User: The target is the addiction module toxin RelE from Rhodospirillales.

Target sequence: MQVVATRRYDRQARKLLTAEERARAELEIAAAPEAWPVIPGTGGARKARAGRGGRGKSGGARIIYFAMTARGLLILLYAYAKGKKENLSDAEKKELREIVKAIQAQG

Starting minibinder: MKKEKVRIYYYVPDGGEESSYDVFASDPKDPKEAFDEAKKQVKEDPSLSSLEKEIIIIAGLLEFLQ

Computed backbone of the complex, before any changes:
Amino acid sequence: MQVVATRRYDRQARKLLTAEERARAELEIAAAPEAWPVIPGTGGARKARAGRGGRGKSGGARIIYFAMTARGLLILLYAYAKGKKENLSDAEKKELREIVKAIQAQG
Amino acid sequence: MKKEKVRIYYYVPDGGEESSYDVFASDPKDPKEAFDEAKKQVKEDPSLSSLEKEIIIIAGLLEFLQ
């Protein structure tokens, strides 16, 4: 599983997670990319939970990603704190759906 | 016609270091045309593995069309 991150994800993750927390979260996602449920309306993007500051997964960050297991690729799209954003808006879900569709069209 | 250099940035999990690849676009403000030009340049680059080509193309899509 090869992990690809954008500058947007990198910037967001650096604000939320230590290097060790980020590496652990990304490895956990890569080891079981389909363990987290698909976000409805996004065409296949998923939301994983990542621990930060010693609080475990429920008290930490959220990572939005898209897994292309048949191609061996994991694309990290967004990261944000629990409590700052509970759910993605309809506009954000639409943006993700268009991103996912465009990625899949590269096939 | 003069082409502009556009740098595509991406990260892989090995150490979290930023990687980049330079492509040349006729009009960077036309994201679909710029991406199509970049994709061709990446696909034709013999120094890249098949996996590197896939990563850079997806990263370019996310940078140009997002």

Reply: Every structure and binding outcome here comes from a computed prediction of the interface, not a measurement.

User: Can I order p.Glu63Ile, in the binder's second helix, without worrying about losing binding?

Reply: No, predicted binding drops. Binder Glu63 only grazes target Arg7, yet with isoleucine no reliable binding pose emerges. That marginal contact doesn't explain the loss.

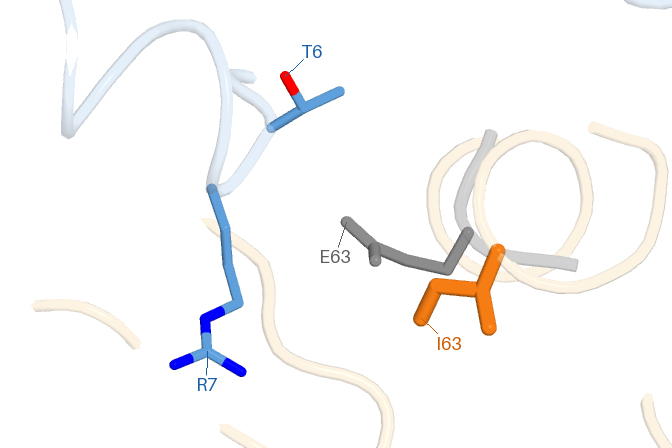
The p.Glu63Ile substitution is overlaid on the earlier pose, with the old side chain gray, the new one orange, and target Thr6 and Arg7 blue. In every panel, a dashed line is a polar contact in that particular model; only those that persist from model to model count as bonds in the text.

User: Is p.Ile55Ser + p.Gln66Arg a stronger or weaker binder than the starting design?

Reply: Weaker, by prediction, with no dependable pose. Originally, binder Ile55 in the second helix rests on target Val4, and the binder's terminal Gln66 on target Ile99. Either substitution could disturb packing against these nonpolar partners.

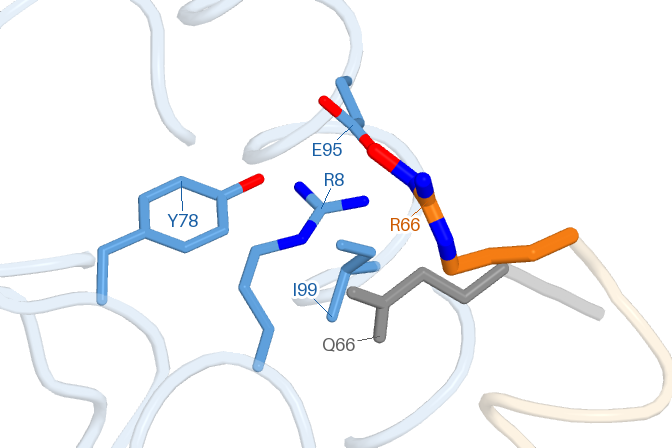
The p.Gln66Arg site appears with target Arg8, Tyr78, Glu95 and Ile99.

User: Quick sanity check on p.Leu62Phe + p.Glu63Lys, in the second helix: gain, loss, or wash?

Reply: A predicted loss, and the pose is uncertain. Binder Leu62 nestles against target Thr6, Leu77 and Ile103. Phenylalanine may crowd them, or lysine may repel target Arg7.

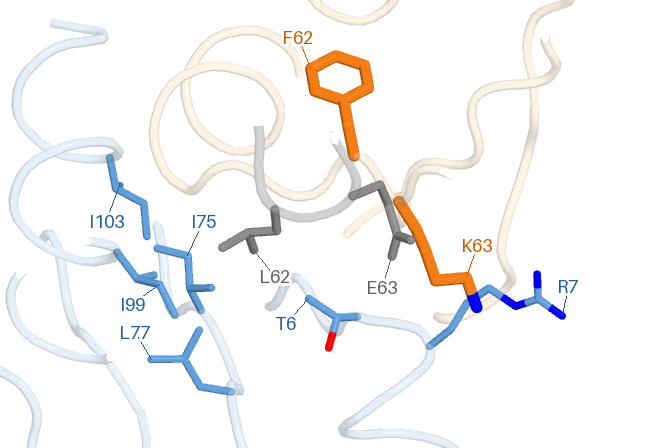
The p.Leu62Phe + p.Glu63Lys variant is overlaid on the earlier pose near target Thr6, Arg7, Leu77 and Ile103.

User: Can I order the loop substitutions p.Asp14Ala + p.Gln66Phe without losing binding?

Reply: Yes, binding is expected to improve, making this the best design so far. Binder Ala14 meets target Val3, whereas aspartate has no stable partner. Binder Phe66 keeps target Ile99 and adds Glu98 and Ala102. Either may help by burying more nonpolar surface.

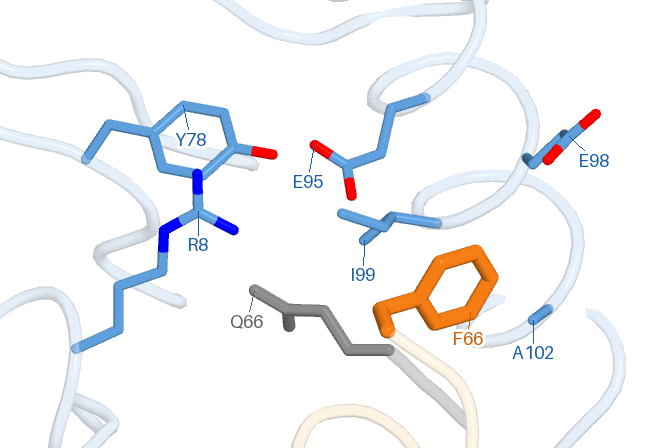
The p.Gln66Phe site appears with target Glu98, Ile99 and Ala102.

User: Does adding p.Ile55Ala make it stronger or weaker?

Reply: Much stronger in the prediction, so it carries forward. Both side chains touch target Val4, but binder Ile58 now reaches that residue too. The smaller alanine may let the helix settle closer, although binder Tyr11 loses its backbone hydrogen bond to target Ala5.

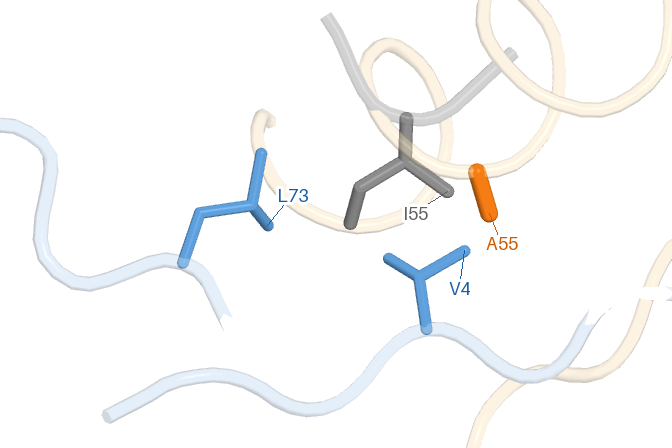
Target Val4 and Leu73 are drawn around p.Ile55Ala.

User: And p.Ile58Ala + p.Phe66Asp, in the second helix and tail: gain, loss, or wash?

Reply: A large predicted loss, with a shifted pose. Binder Ile58 lies against target Val4, Ile75 and Ile103, while alanine only brushes the last two. Binder Asp66 trades the ring's packing for a salt bridge to target Arg8. Both remove nonpolar contact, which probably matters.

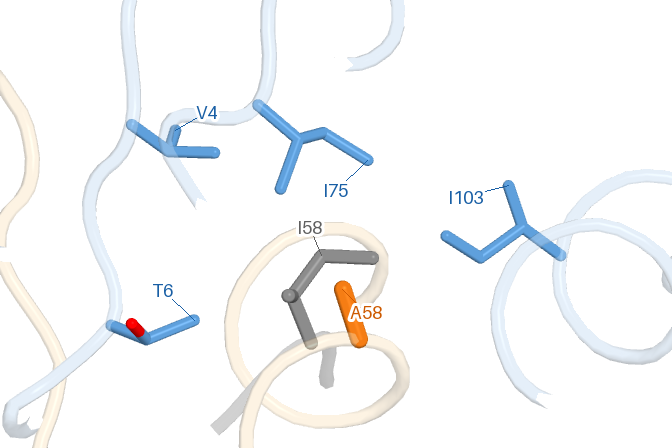
The p.Ile58Ala site appears with target Val4, Ile75 and Ile103.

User: Can I order p.Tyr11Lys, in the first strand, without losing binding?

Reply: No, predicted binding falls sharply. Binder Tyr11 leans on target Arg7 and Asp10. Lysine instead makes a backbone hydrogen bond with target Val3 and a salt bridge with target Glu26, but approaches the target's positive Arg22. That repulsion, or helix packing lost as the binder shifts, may outweigh the new bonds.

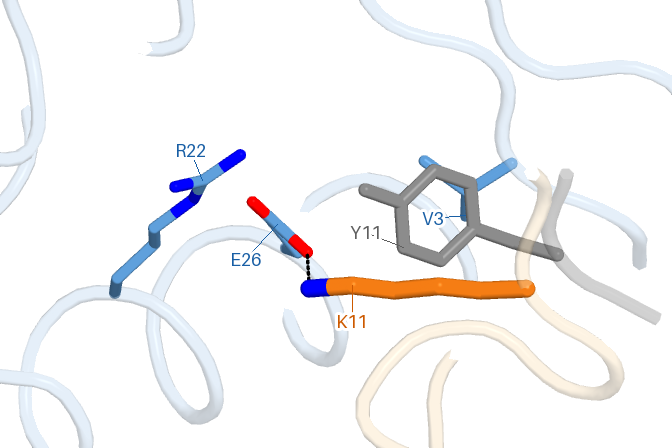
With the old binder overlaid on the new pose, p.Tyr11Lys appears beside target Val3, Arg22 and Glu26.

User: Is p.Tyr11Lys + p.Pro13Glu + p.Glu54Phe + p.Glu63Arg stronger or weaker than the best design so far?

Reply: Stronger, as modelled, and it becomes the best design so far. In a shifted pose, binder Lys11 again bonds with target Val3 and Glu26, and the following loop gains backbone hydrogen bonds to target Met1 and Glu26. Binder Glu13 skims target Met1, where proline has no lasting contact.

In the second helix, binder Phe54 gives up glutamate's salt bridge to target Arg71 and spreads across target Met68, Arg71, Leu73 and Gln106. Binder Arg63 gains contact with target Arg7 despite their like charges. The broader packing may support Lys11's arrangement, but no single substitution can take the credit.

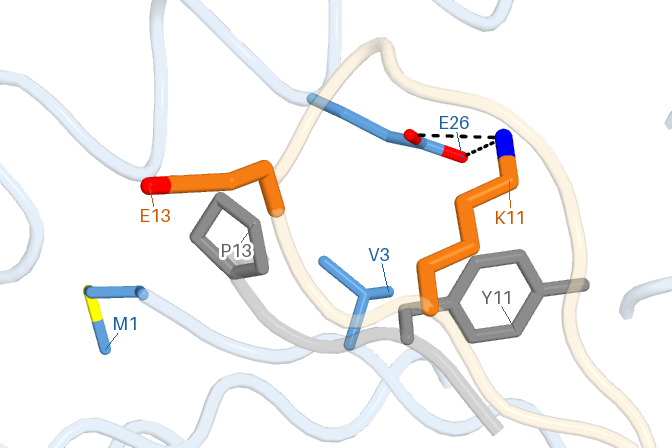
With the old binder overlaid on the new pose, p.Tyr11Lys + p.Pro13Glu appears beside target Met1, Val3 and Glu26.

User: Quick check on p.Lys11Ser + p.Ala14Ile: gain, loss, or wash?

Reply: A large computed loss. Binder Ser11 lacks the salt bridge to target Glu26, and its backbone pairs with target Ala5 instead of Val3. Binder Ile14 touches target Val3, Ala23 and Leu27 but loses alanine's backbone bond to target Met1. The shifted strand pairing may be less favorable.

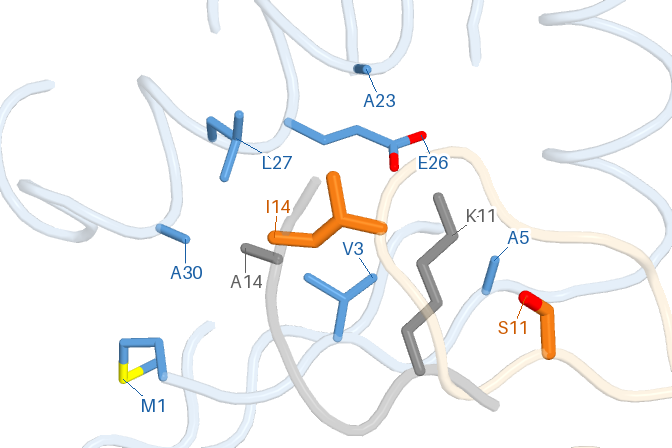
Target Met1, Val3, Ala5 and Glu26 are drawn around p.Lys11Ser + p.Ala14Ile.

User: Can I order p.Val12Ser + p.Lys39Thr + p.Ala55Tyr + p.Ala59Phe, spanning a loop and both helices, without losing binding?

Reply: No, a steep drop is predicted. Binder position 12 stays peripheral, while Thr39 loses lysine's hydrogen bond to target Gln106. Binder Tyr55 leaves target Gln2 for Arg71 and Leu73, and binder Phe59 stays on target Val4. The rings may force the accompanying shift, which breaks binder Lys11's pairing with target Val3.

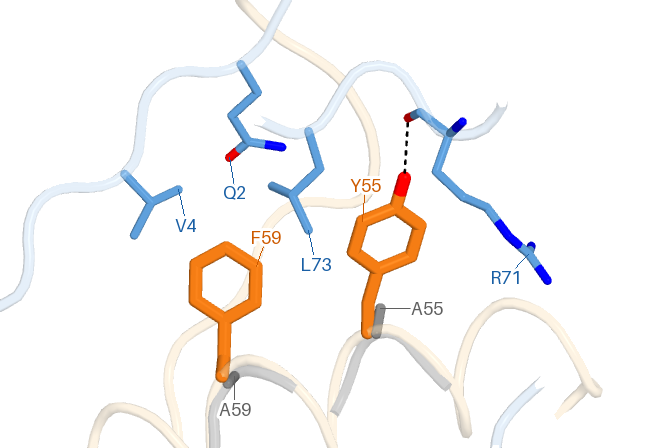
With the old binder overlaid on the new pose, p.Ala55Tyr + p.Ala59Phe appears beside target Gln2, Val4, Arg71 and Leu73.

User: Is p.Lys11Ile stronger or weaker than the best design so far?

Reply: Far weaker, by prediction. Binder Ile11 rests on target Ala5, without the backbone bond to target Val3 or the salt bridge to target Glu26. This design appears to depend on lysine, although introducing it alone hurts the earlier one.

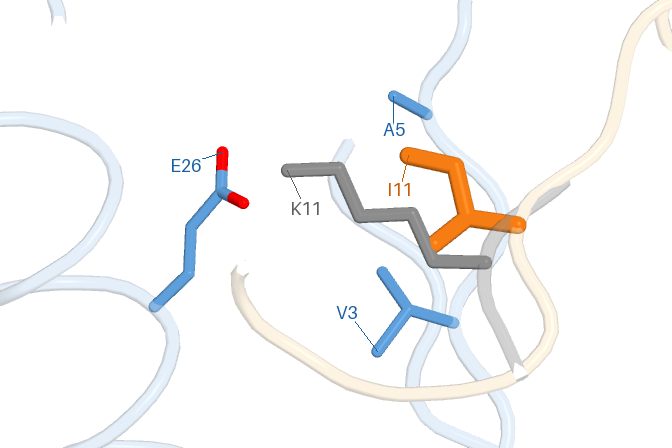
The p.Lys11Ile site appears with target Val3, Ala5 and Glu26.

User: What about p.Tyr10Ser + p.Leu62Ser: gain, loss, or wash?

Reply: A heavy predicted loss. Binder Tyr10, in the first strand, brushes target Gln2, Val3 and Val4, while serine holds no contact. Binder Ser62 keeps target Thr6 and adds a hydrogen bond to target Arg7's backbone. Losing two large side chains may weaken packing, possibly within the binder too.

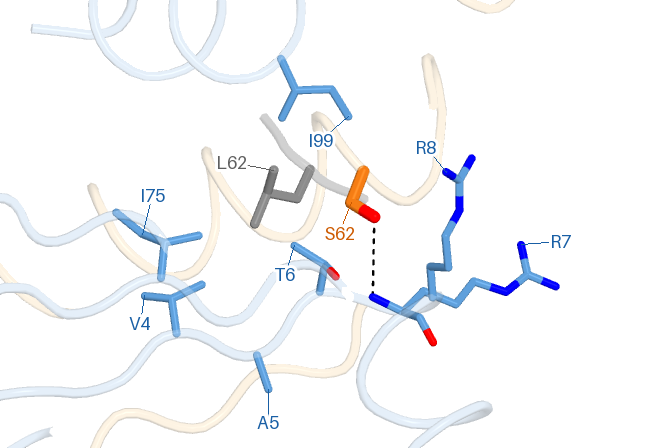
Target Val4, Thr6 and Arg7 are drawn around p.Leu62Ser.

User: Can I order p.Val12Arg + p.Phe54Trp without losing binding?

Reply: Yes, predicted binding holds steady, though the variant isn't carried forward. Binder Arg12, like valine, only grazes target Met1 and Gln2. Binder Trp54 keeps phenylalanine's partners and adds target Gly107, suggesting room for a larger ring.

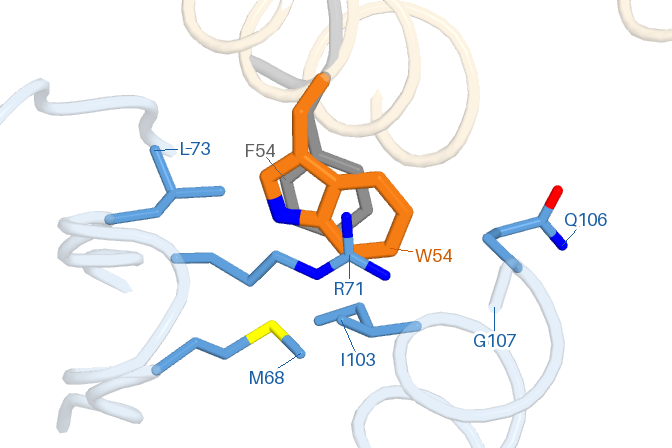
The p.Phe54Trp site appears with target Met68, Arg71, Leu73, Gln106 and Gly107.

User: Is p.Ala55Leu stronger or weaker than the best design so far?

Reply: Weaker, as modelled. Leucine touches target Gln2 just as alanine does, but hydrogen bonds vanish from binder Leu51 to target Gln2 and from binder Lys39 to target Gln106. Extra bulk here probably unseats the helix.

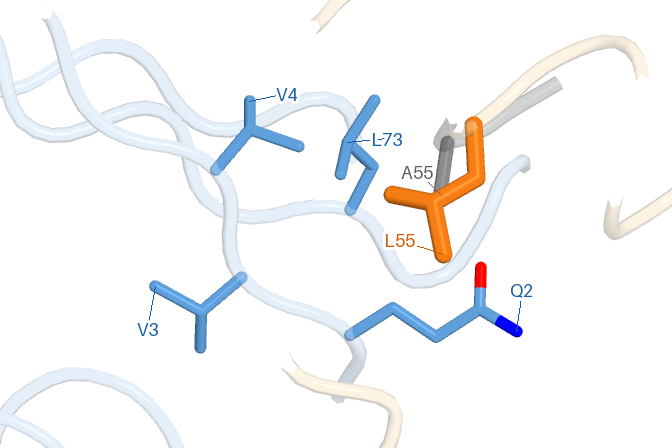
Target Gln2, Val4 and Leu73 are drawn around p.Ala55Leu.

User: Quick check on p.Lys11Arg + p.Val12Thr: gain, loss, or wash?

Reply: A predicted loss. Binder Arg11 forms salt bridges with target Asp10 and Glu26, but its backbone pairing moves from target Val3 to Ala5. Binder position 12 remains marginal, and binder Ala14 loses its bond to target Met1. Positive charge alone seems insufficient to hold the pose.

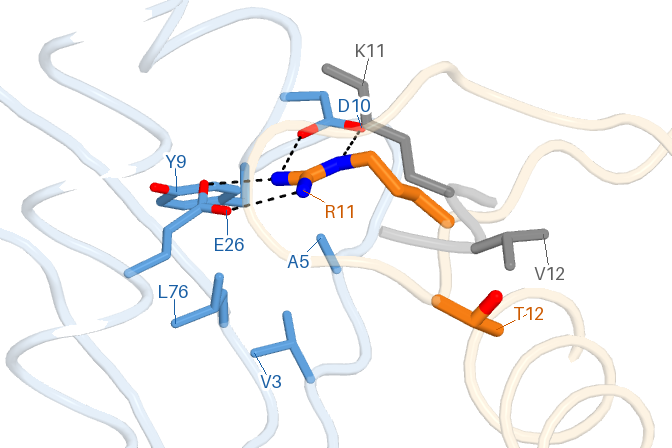
With the old binder overlaid on the new pose, p.Lys11Arg + p.Val12Thr appears beside target Val3, Ala5, Asp10 and Glu26.

User: Can I order p.Ile58Trp without losing binding?

Reply: No, expect a large drop. Binder Ile58 fits against target Leu73, Ile103 and Gln106, whereas the variant has no trustworthy pose. Tryptophan is probably too big for that space.

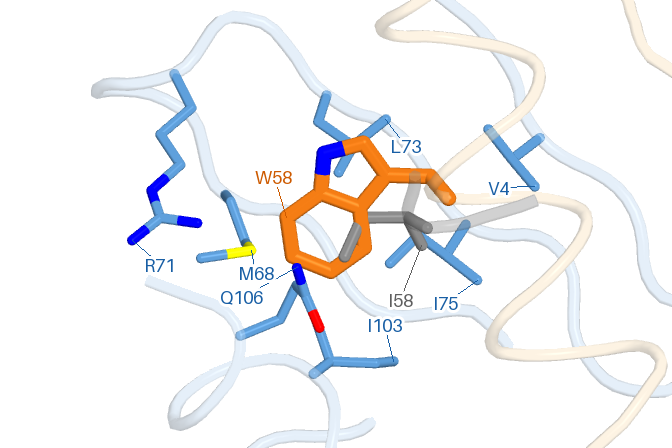
The p.Ile58Trp site appears with target Leu73, Ile103 and Gln106.

User: Is p.Lys11Arg + p.Ala14Pro stronger or weaker than the best design so far?

Reply: Weaker in the prediction. Binder Arg11 again pairs with target Ala5 instead of Val3 as the pose shifts. Binder Pro14 touches target Val3 and Leu27, but alanine's backbone bond to target Met1 is gone. Proline lacks an amide hydrogen, though that bond also disappears in the other Arg11 variant.

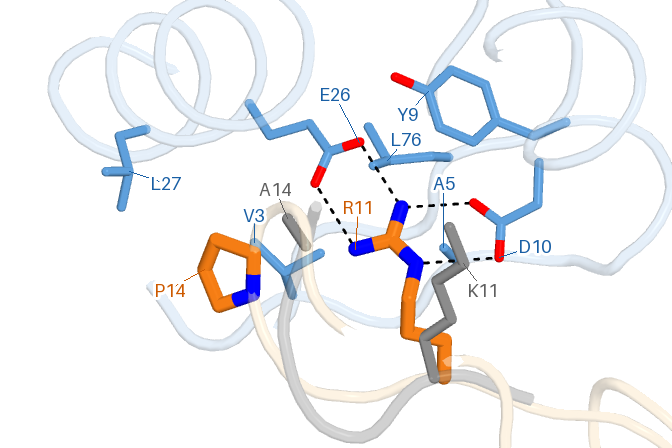
With the old binder overlaid on the new pose, p.Lys11Arg + p.Ala14Pro appears beside target Val3, Ala5, Asp10, Glu26 and Leu27.

User: And p.Ile58Leu: gain, loss, or wash?

Reply: A large predicted loss. Binder Leu58 keeps target Ile103 but exchanges target Leu73 and Gln106 for Val4 and Ile75. The binder shifts, and its Lys11 no longer pairs with target Val3. Since leucine and isoleucine are the same size, branching probably matters.

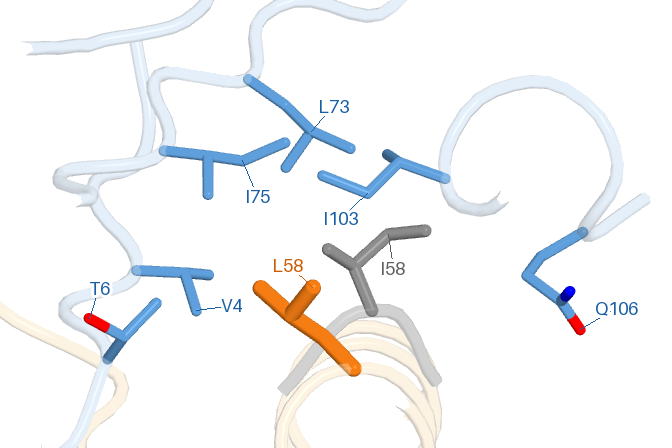
Target Val4, Leu73, Ile75, Ile103 and Gln106 are drawn around p.Ile58Leu.

User: Can I order p.Glu13Leu + p.Phe66His without losing binding?

Reply: Yes, binding is expected to stay about level, leaving the best design so far unchanged. Binder position 13 still just skims target Met1. Binder His66 keeps target Ile99 but loses Glu98 and Ala102, so a smaller ring may suffice.

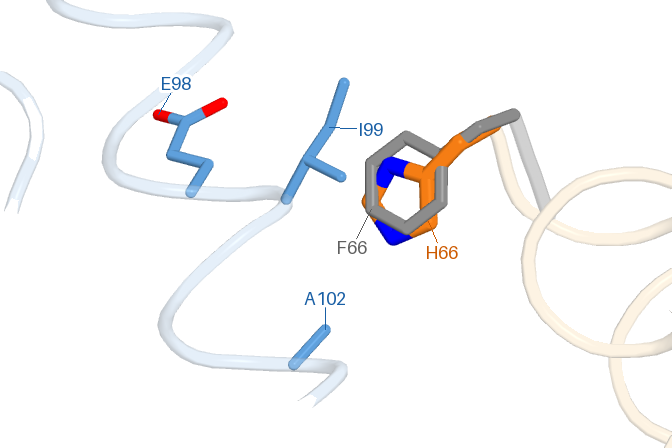
The p.Phe66His site appears with target Glu98, Ile99 and Ala102.

User: Which design is best overall, and what does this target want?

Reply: The best carries p.Tyr11Lys + p.Pro13Glu + p.Asp14Ala + p.Glu54Phe + p.Ile55Ala + p.Glu63Arg + p.Gln66Phe. It is predicted to bind far better than the start, with a confidently modelled interface.

Its sequence: MKKEKVRIYYKVEAGGEESSYDVFASDPKDPKEAFDEAKKQVKEDPSLSSLEKFAIIIAGLLRFLF

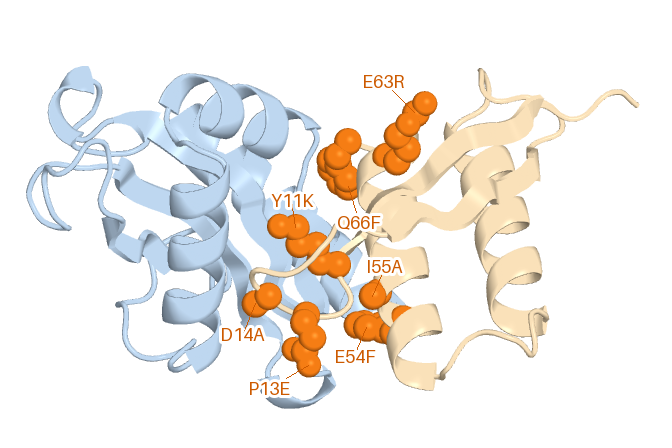
The whole complex shows the target in pale blue, the binder in pale orange, and side chains that differ from the start as orange spheres.

The predictions favor a closely fitted, largely nonpolar helix face. Binder position 58 needs isoleucine against target Leu73, Ile103 and Gln106, with an aromatic ring at binder 54 and a small alanine at 55. Binder Ala59, Leu61 and Leu62 extend that face over target Val4, Thr6, Ala102 and Ile103, and a ring at binder 66 covers target Ile99.

Alongside that helix, they favor binder Lys11 bonding to target Val3 and Glu26, and binder Ala14 pairing with target Met1. Binder positions 12 and 13 appear more tolerant. In the binder, avoid adding bulk at 55, reshaping 58, or replacing Lys11 once that pairing is established.